# A nanobody against the helices and adjoining loop of an acylphosphatase-2-like protein

The starting design was a nanobody (VHH) of 124 residues, modelled with its CDR2 and CDR3 loops against an acylphosphatase-2-like protein from Bilateria.

Target sequence: MATGGKAESKTSVDFEVFGKVQGVFFRKNTQKTALSHGIVGWVKNTSQGTVQGQCQGTESKMKIMKEWLSKVGSKKSRIDNCDFKNERNIQSFEYRSFKITH

Starting nanobody: QVQLVESGGGLVQPGGSLRLSCAASGFTFSDVVMNWVRQPPGKGLEWVSAIFSLGVFTYYADSVEGRFTIIRDNDKKMVYLQMTSLKTEDTAVYYCARVNGGYRRGDVSGIKPEGQGTQVTVSS

A model of the two together, with the target as the first chain:
């Protein structure tokens, strides 16, 4: 759709969250927050006790989502660190929703 | 110098409303999580509410959820607490506060009031 204004960039980022992040509804709240802000991708628990996934969204919405993943988290979680990797511009989203995976 | 100046308290009847203000200076306001905490008469500090740096994520103690609203204005370096449906148990000195060190929602142990606070008294 041509609108005459500049479209906002779409970005993708991989993430891994360290701390007390399993068994505290972190994945469910990641999905809820992502859906509320138009973020697509996935999230899972790892065998190392972390939560990892991928987020894709517009640049402004990704700023919001990255704050949530790195600073906010679920009510009972404790975030010790959040790594973001493979941040890149993308032409189109690679997912249609935000899913908890296994 | 870090300063946090609370204002807007007063005497109100149950069911009334007040808006508290917090003026901040001496630090990078837009980088920090801001909180309201309160000290009821003869008791320790209670966490009331938090608002994260972007103003998007807000959280409330169960006892005030649905009645209080926290708002920030990063351009003016202000935090507000809009209080409605006030109850006598809301009587306290209210402080705005930054987190020192790691933040955990609902945990006052990392929060030290830096201002004088503003008194809210809810009484018939």
């Amino acid at each position: 759709m041509a609108t005459g204004g500049k479209a906002e960039s779409k970005t993708s980022v991989d993430f891994e969250v360290f701390g007390k992040v399993q068994g505290v509804f972190f994945r469910k709240n990641t999905q809820k927050t992502a859906l509320s802000h138009g973020i697509v991708g996935w999230v899972k628990n790892t065998s190392q006790g972390t939560v990892q996934g991928q987020c894709q969204g517009t640049e402004s919405k990704m700023k919001i989502m990255k704050e949530w993943l790195s600073k906010v988290g679920s009510k009972k979680s404790r975030i010790d660190n959040c790594d973001f990797k493979n941040e890149r511009n993308i032409q189109s989203f690679e997912y249609r929703s935000f899913k908890i995976t296994h | 110098q870090v300063q946090l100046v609370e204002s807007g308290g007063g005497l109100v009847q149950p069911g009334g409303s007040l808006r508290l203000s917090c003026a901040a200076s001496g630090f990078t306001f837009s980088d920090v999580v801001m909180n309201w905490v309160r000290q009821p008469p003869g008791k320790g500090l209670e966490w009331v509410s938090a608002i994260f740096s972007l103003g998007v994520f807000t959280y409330y103690a169960d006892s005030v959820e649905g009645r209080f609203t926290i708002i920030r204005d990063n351009d003016k370096k202000m935090v507000y607490l809009q209080m409605t449906s006030l109850k006598t148990e809301d009587t306290a000195v209210y402080y705005c506060a930054r987190v020192n060190g790691g933040y955990r929602r609902g945990d006052v142990s990392g929060i030290k009031p830096e201002g004088q606070g503003t008194q809210v008294t809810v009484s018939s």

Every structure and effect on binding described here was predicted by computation, and none was measured. Numbering is sequential along each chain and follows no antibody scheme.

In and around CDR2, the nanobody's F52 lay against target K71 and V72, L54 against target K63, I64 and E67, V56 against target I64, and Y59 against target V72. F57 occupied a largely hydrophobic patch formed by the target's helical residues T33, I64, W68 and V72. From CDR3, R105 reached the adjoining target loop, hydrogen bonding to the backbone of G73 and S74 and resting on K75.

All mutations were made in the nanobody. Each mutant was compared with the parent sequence, meaning the best design up to that point.

## The helix end and the loop beyond it

Introducing F52→Y + R105→Y was predicted to raise binding. Y52 kept the contacts with target K71 and V72. Y105 gave up the arginine's hydrogen bonds and only grazed target K75, while the nanobody's R104 gained a hydrogen bond to the backbone of that lysine. The two contributions could not be separated here, and both mutations entered the parent sequence.

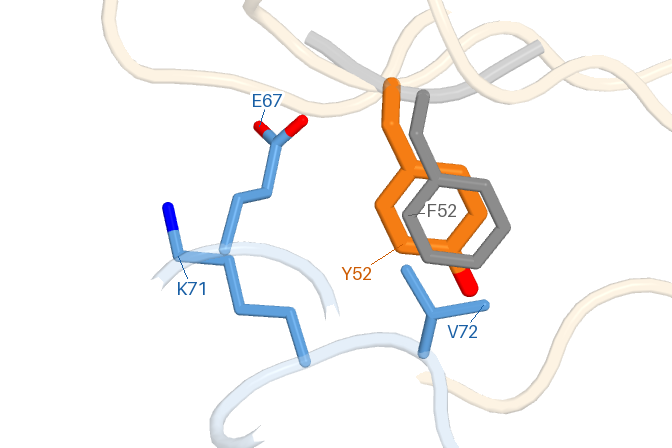
F52→Y beside target E67, K71 and V72, with the old side chain in gray, the new one in orange and target residues in blue. Only one of the repeated predictions is pictured each time, with dashes for its possible hydrogen bonds; the text follows the consensus of the predictions, so the two can differ.

Computed against this parent sequence, Y59→W was strongly positive for binding. Tyrosine had touched target V72, whereas tryptophan lay against target S74 and K75. Y105 also settled onto target K75, although R104 lost its hydrogen bond. The larger ring system probably covered loop surface that tyrosine could not reach. W59 was carried forward.

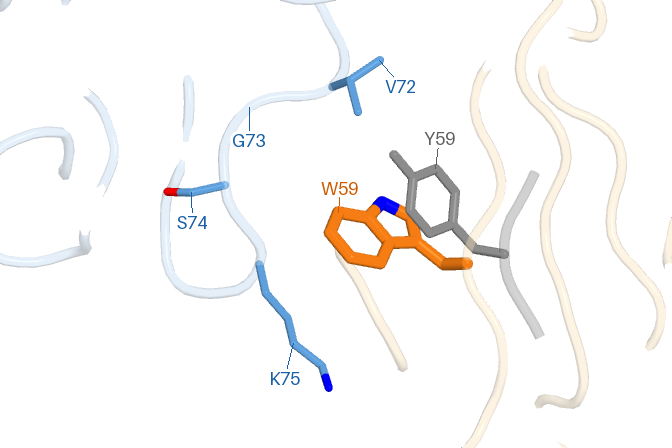
Y59→W with target V72, G73, S74 and K75.

## CDR3 opposite target K75 and R78

With R104→V, predicted binding was comparable to that of the parent sequence. R104 had stood near the like charge of target R78, and valine made no lasting contact. Removing a possible repulsion brought no evident benefit, so the mutation was not kept.

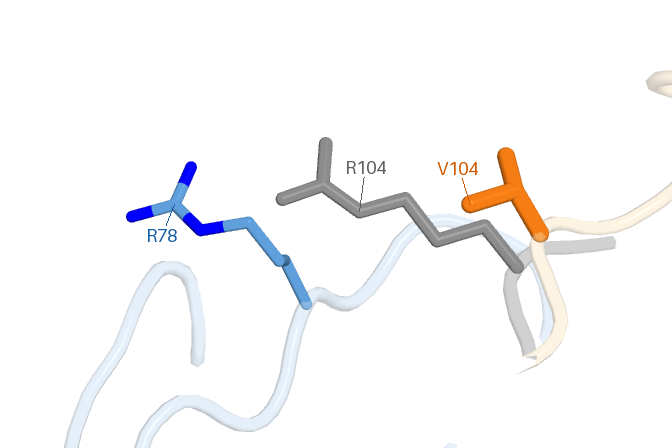
R104→V with target R78.

Introducing R104→Y was expected to lower binding. Tyrosine also removed the charge near target R78 and found no steady partner. Since valine had done the same without penalty, the contacts did not explain the loss, and R104 stayed.

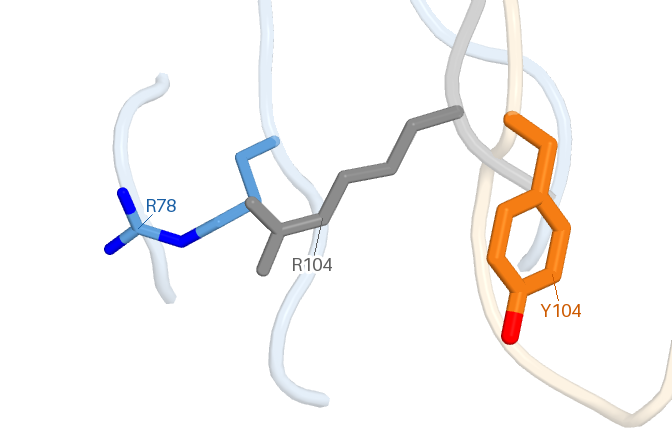
R104→Y with target R78.

The computed outcome of Y105→I was negative for binding. The tyrosine had rested on target K75, but isoleucine held no stable contact. A flat ring can lie along a lysine's methylene chain, which the shorter, branched side chain may have been unable to reach. Y105 was retained.

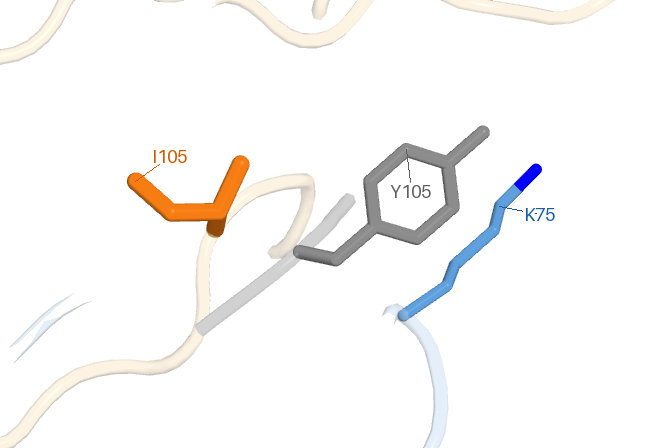
Y105→I with target K75.

When R104→N was made, modelled binding was about the same. The neutral asparagine merely brushed target R78. Together with the valine mutant, this suggested that the charge at position 104 mattered little, and the parent sequence was unchanged.

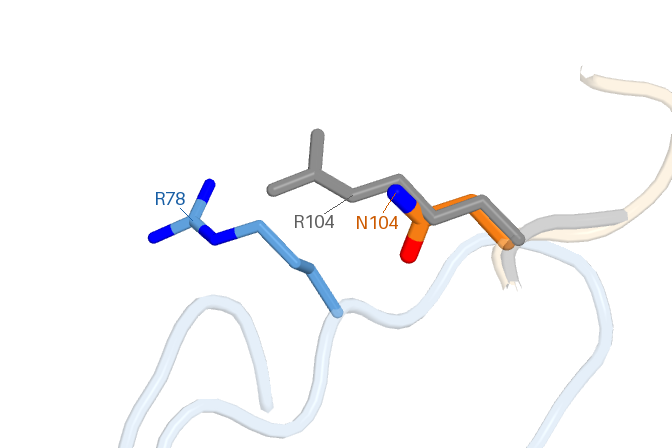
R104→N with target R78.

## The aromatic residues around target V72

Introducing F57→M was predicted to lower binding sharply. Phenylalanine had spanned target T33, I64, W68 and V72, while the mutant could not be placed on the target with confidence. There were thus no new contacts to interpret, but a flexible hydrophobic chain seemed a poor substitute for the rigid ring. F57 stayed.

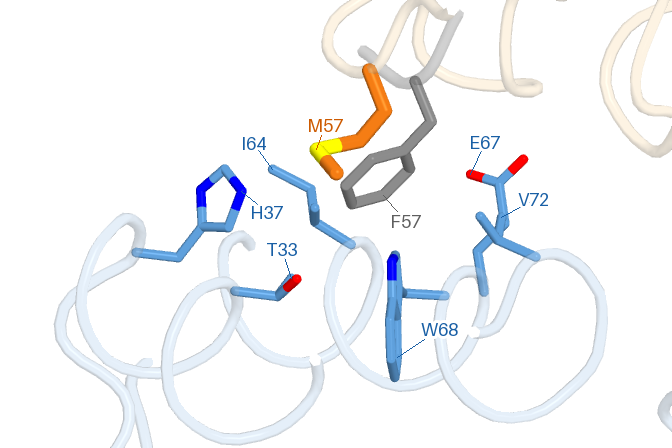
F57→M with target T33, H37, I64, E67, W68 and V72.

Computed against the parent sequence, W59→S was strongly negative for binding. Serine lost the packing on target S74 and K75 and formed nothing lasting in its place. This fitted the idea that the position needed a large side chain to reach the loop, and W59 was kept.

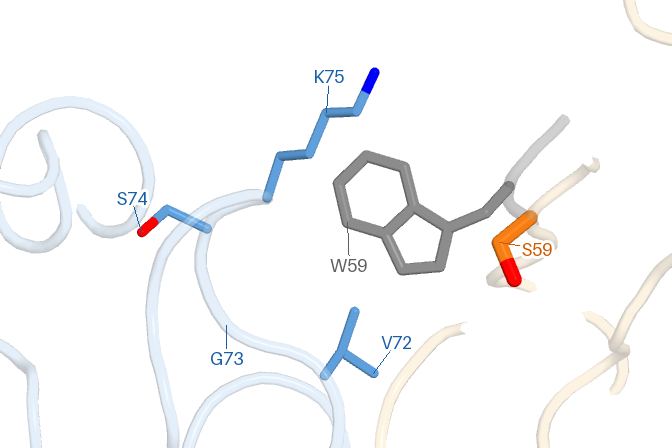
W59→S with target V72, G73, S74 and K75.

With F57→H, predicted binding was far poorer. Histidine hydrogen bonded to the backbone of target I64 and touched target E67, W68 and V72, but the packing against target T33 and I64 was gone. The new bond apparently did not repay the cost of placing a smaller, polar ring in a hydrophobic patch. The mutant was set aside.

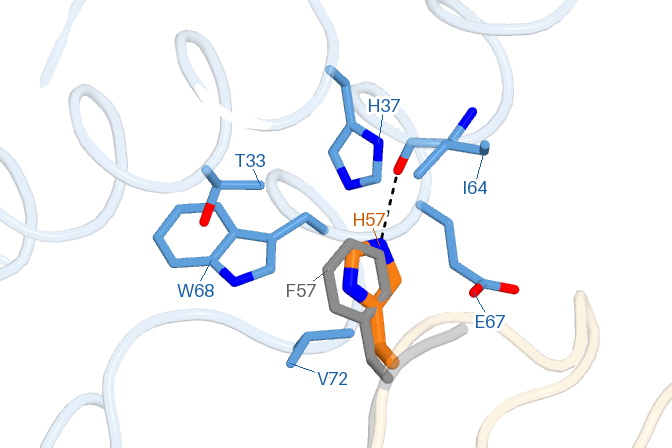
F57→H with target T33, H37, I64, E67, W68 and V72.

Introducing W59→Y + Y105→I was expected to lower binding greatly. Position 59 withdrew from target S74 and K75 to V72, and I105 made no persistent contact. Both aromatic contacts with target K75 thus vanished together, a plausible reason for a larger loss than with Y105→I alone. Neither mutation was kept.

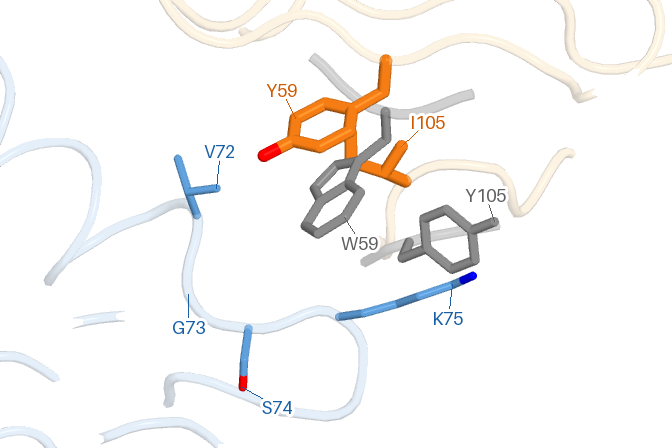
W59→Y + Y105→I with target V72, G73, S74 and K75.

The computed effect of Y52→A on binding was strongly negative. The ring had covered target K71 and V72, and with only a methyl group in its place no reliable arrangement of the complex emerged. Y52 probably helped to seat CDR2 on the helix end, and it remained.

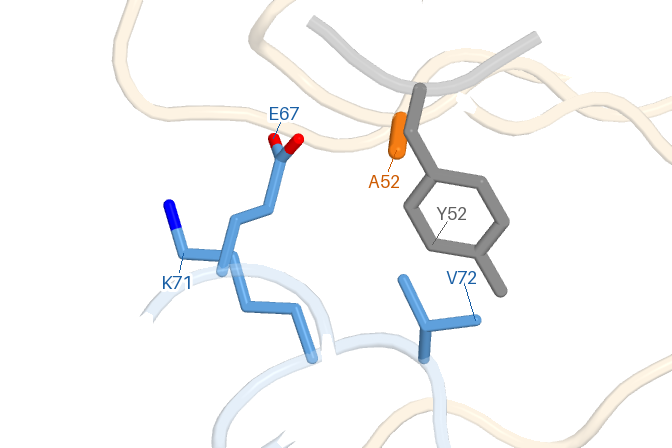
Y52→A with target E67, K71 and V72.

## CDR3 and the rim of the interface

When G101→R + Y105→R was made, modelled binding was poorer. Position 101 had no steady contact as either glycine or arginine. R105 still lay against target K75 and added a hydrogen bond to its backbone, so the contacts gave no clear reason for the decline. It could not be assigned to either mutation, and both were dropped.

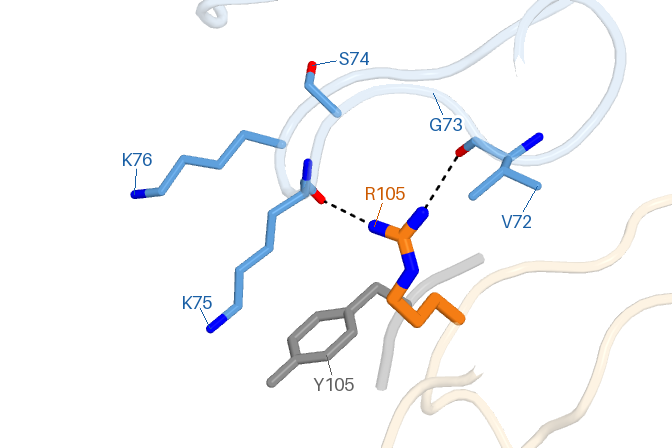
Y105→R from the double mutant, with target V72, G73, S74, K75 and K76.

Introducing Y103→Q was predicted to raise binding. The tyrosine had made no lasting contact, and glutamine only skimmed target K71. So faint a contact hardly explained the gain, though a smaller polar residue may have suited the conformation of CDR3. Q103 joined the parent sequence.

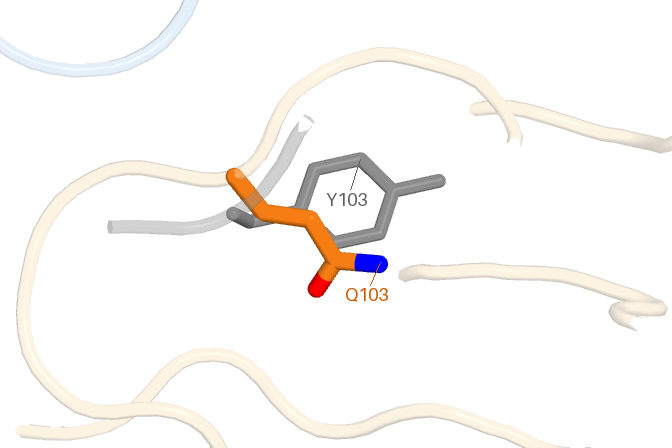
Y103→Q, with no target residue close enough to be drawn.

Computed against the new parent sequence, Y105→R was strongly negative for binding. Both side chains rested on target K75, but in the mutant the nanobody's R104 came close to the like charge of target R78. An added positive charge probably suited this basic stretch less well than a neutral ring did. Y105 was retained.

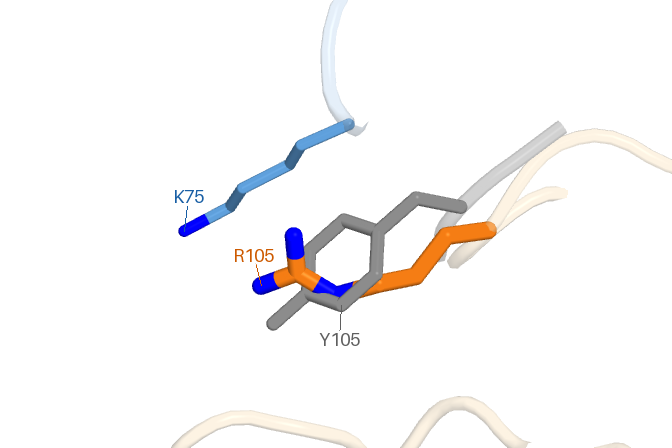
Y105→R with target K75.

With W59→Y + Y105→R, expected binding was far poorer. In the parent sequence W59 now spanned target V72, S74 and K75, of which tyrosine kept only V72. R105 left target K75 to hydrogen bond with the backbone of target V72, and the nanobody's S53 gained a hydrogen bond to target K71. These polar contacts seemingly could not replace the lost packing, and the pair was not adopted.

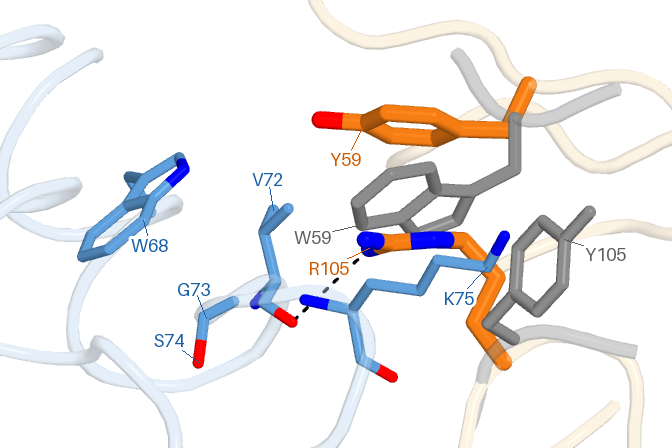
W59→Y + Y105→R with target W68, V72, G73, S74 and K75.

Introducing W59→Y alone was predicted to lower binding sharply. Tyrosine again reached only target V72, and Y105 lost its hold on target K75, although R104 gained a hydrogen bond to the backbone of target V72. The tryptophan therefore appeared both to cover the loop and to help position Y105. It stayed in the parent sequence.

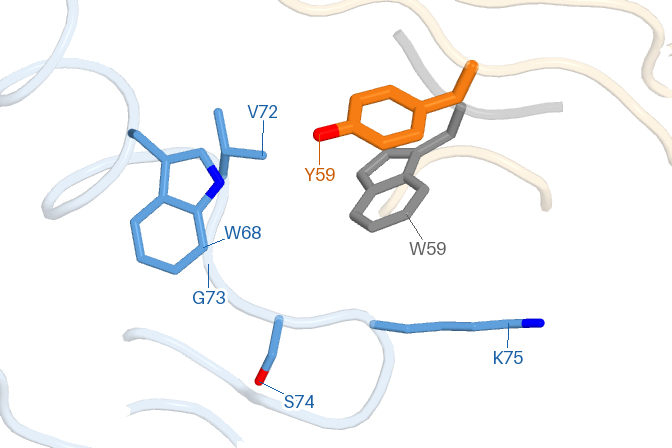
W59→Y with target W68, V72, G73, S74 and K75.

## The flanks at target I64 and K75

The computed outcome of V56→N + Y105→E was strongly negative for binding. N56 still touched target I64, and E105 traded ring packing for a salt bridge with target K75. The cost may have come from a polar amide against isoleucine, from the missing ring, or from both. Charge pairing did not rescue the mutant, which was set aside.

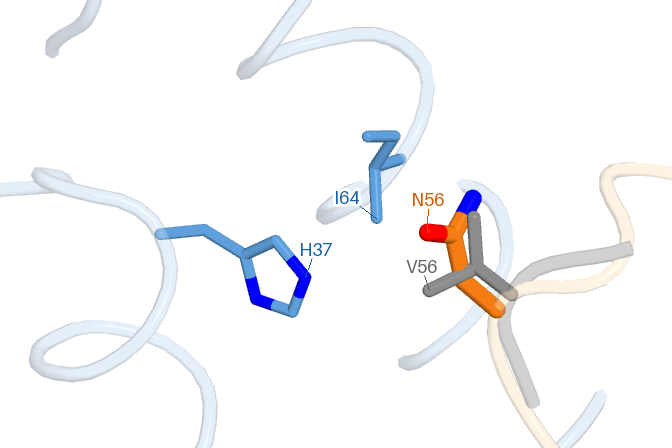
V56→N from the double mutant, with target H37 and I64.

When L54→K was made, predicted binding was far poorer. Leucine had nestled against target K63, I64 and E67, with its backbone hydrogen bonded to E67, whereas the mutant's placement on the target was uncertain. Lysine might in principle have paired with target E67, but the loss of hydrophobic fit and the nearness of target K63 probably counted for more. L54 was kept.

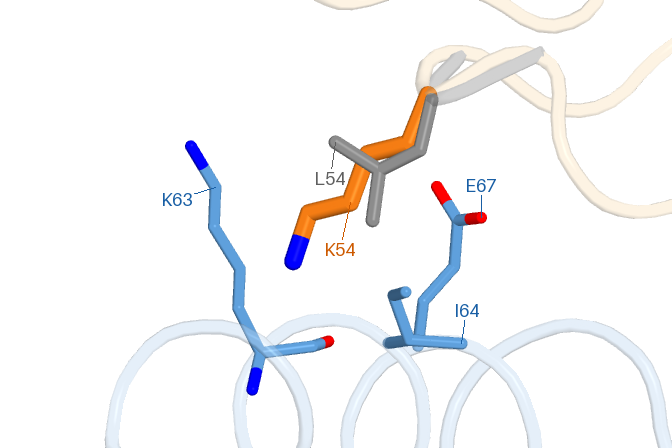
L54→K laid onto the pose of the parent sequence, with target K63, I64 and E67.

## The interface as a whole

The best design carried F52→Y + Y59→W + Y103→Q + R105→Y. Its predicted binding was far better than that of the starting nanobody, and its interface was modelled with confidence.

Final nanobody: QVQLVESGGGLVQPGGSLRLSCAASGFTFSDVVMNWVRQPPGKGLEWVSAIYSLGVFTWYADSVEGRFTIIRDNDKKMVYLQMTSLKTEDTAVYYCARVNGGQRYGDVSGIKPEGQGTQVTVSS

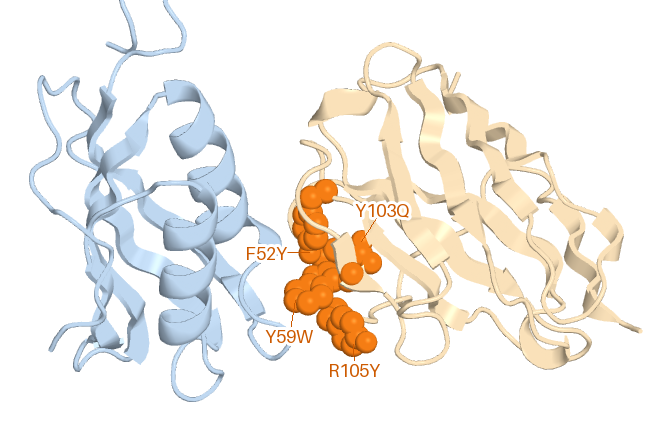
The final complex, with the target in pale blue, the nanobody in pale orange and the side chains that differ from the start as orange spheres.

The predictions favored a binder that laid aromatic rings along the target's helical surface and adjoining loop: phenylalanine at 57 in the patch of target T33, I64, W68 and V72, a ring at 52 over target K71 and V72, tryptophan at 59 across target V72, S74 and K75, and tyrosine at 105 against target K75. Leucine at 54 and valine at 56 covered target I64, although V56 was never varied alone, and S53 and the L54 backbone hydrogen bonded to target E67. At the rim, glutamine was preferred to tyrosine at 103. Position 104, whose arginine finally rested on target R78, had tolerated valine or asparagine but not tyrosine.

The predictions disfavored shrinking the side chains at 52 and 59, methionine or histidine at 57, lysine at 54, and arginine or isoleucine at 105. On this surface they generally rewarded broad, well-fitted ring packing over the hydrogen bonds or salt bridge gained by giving it up.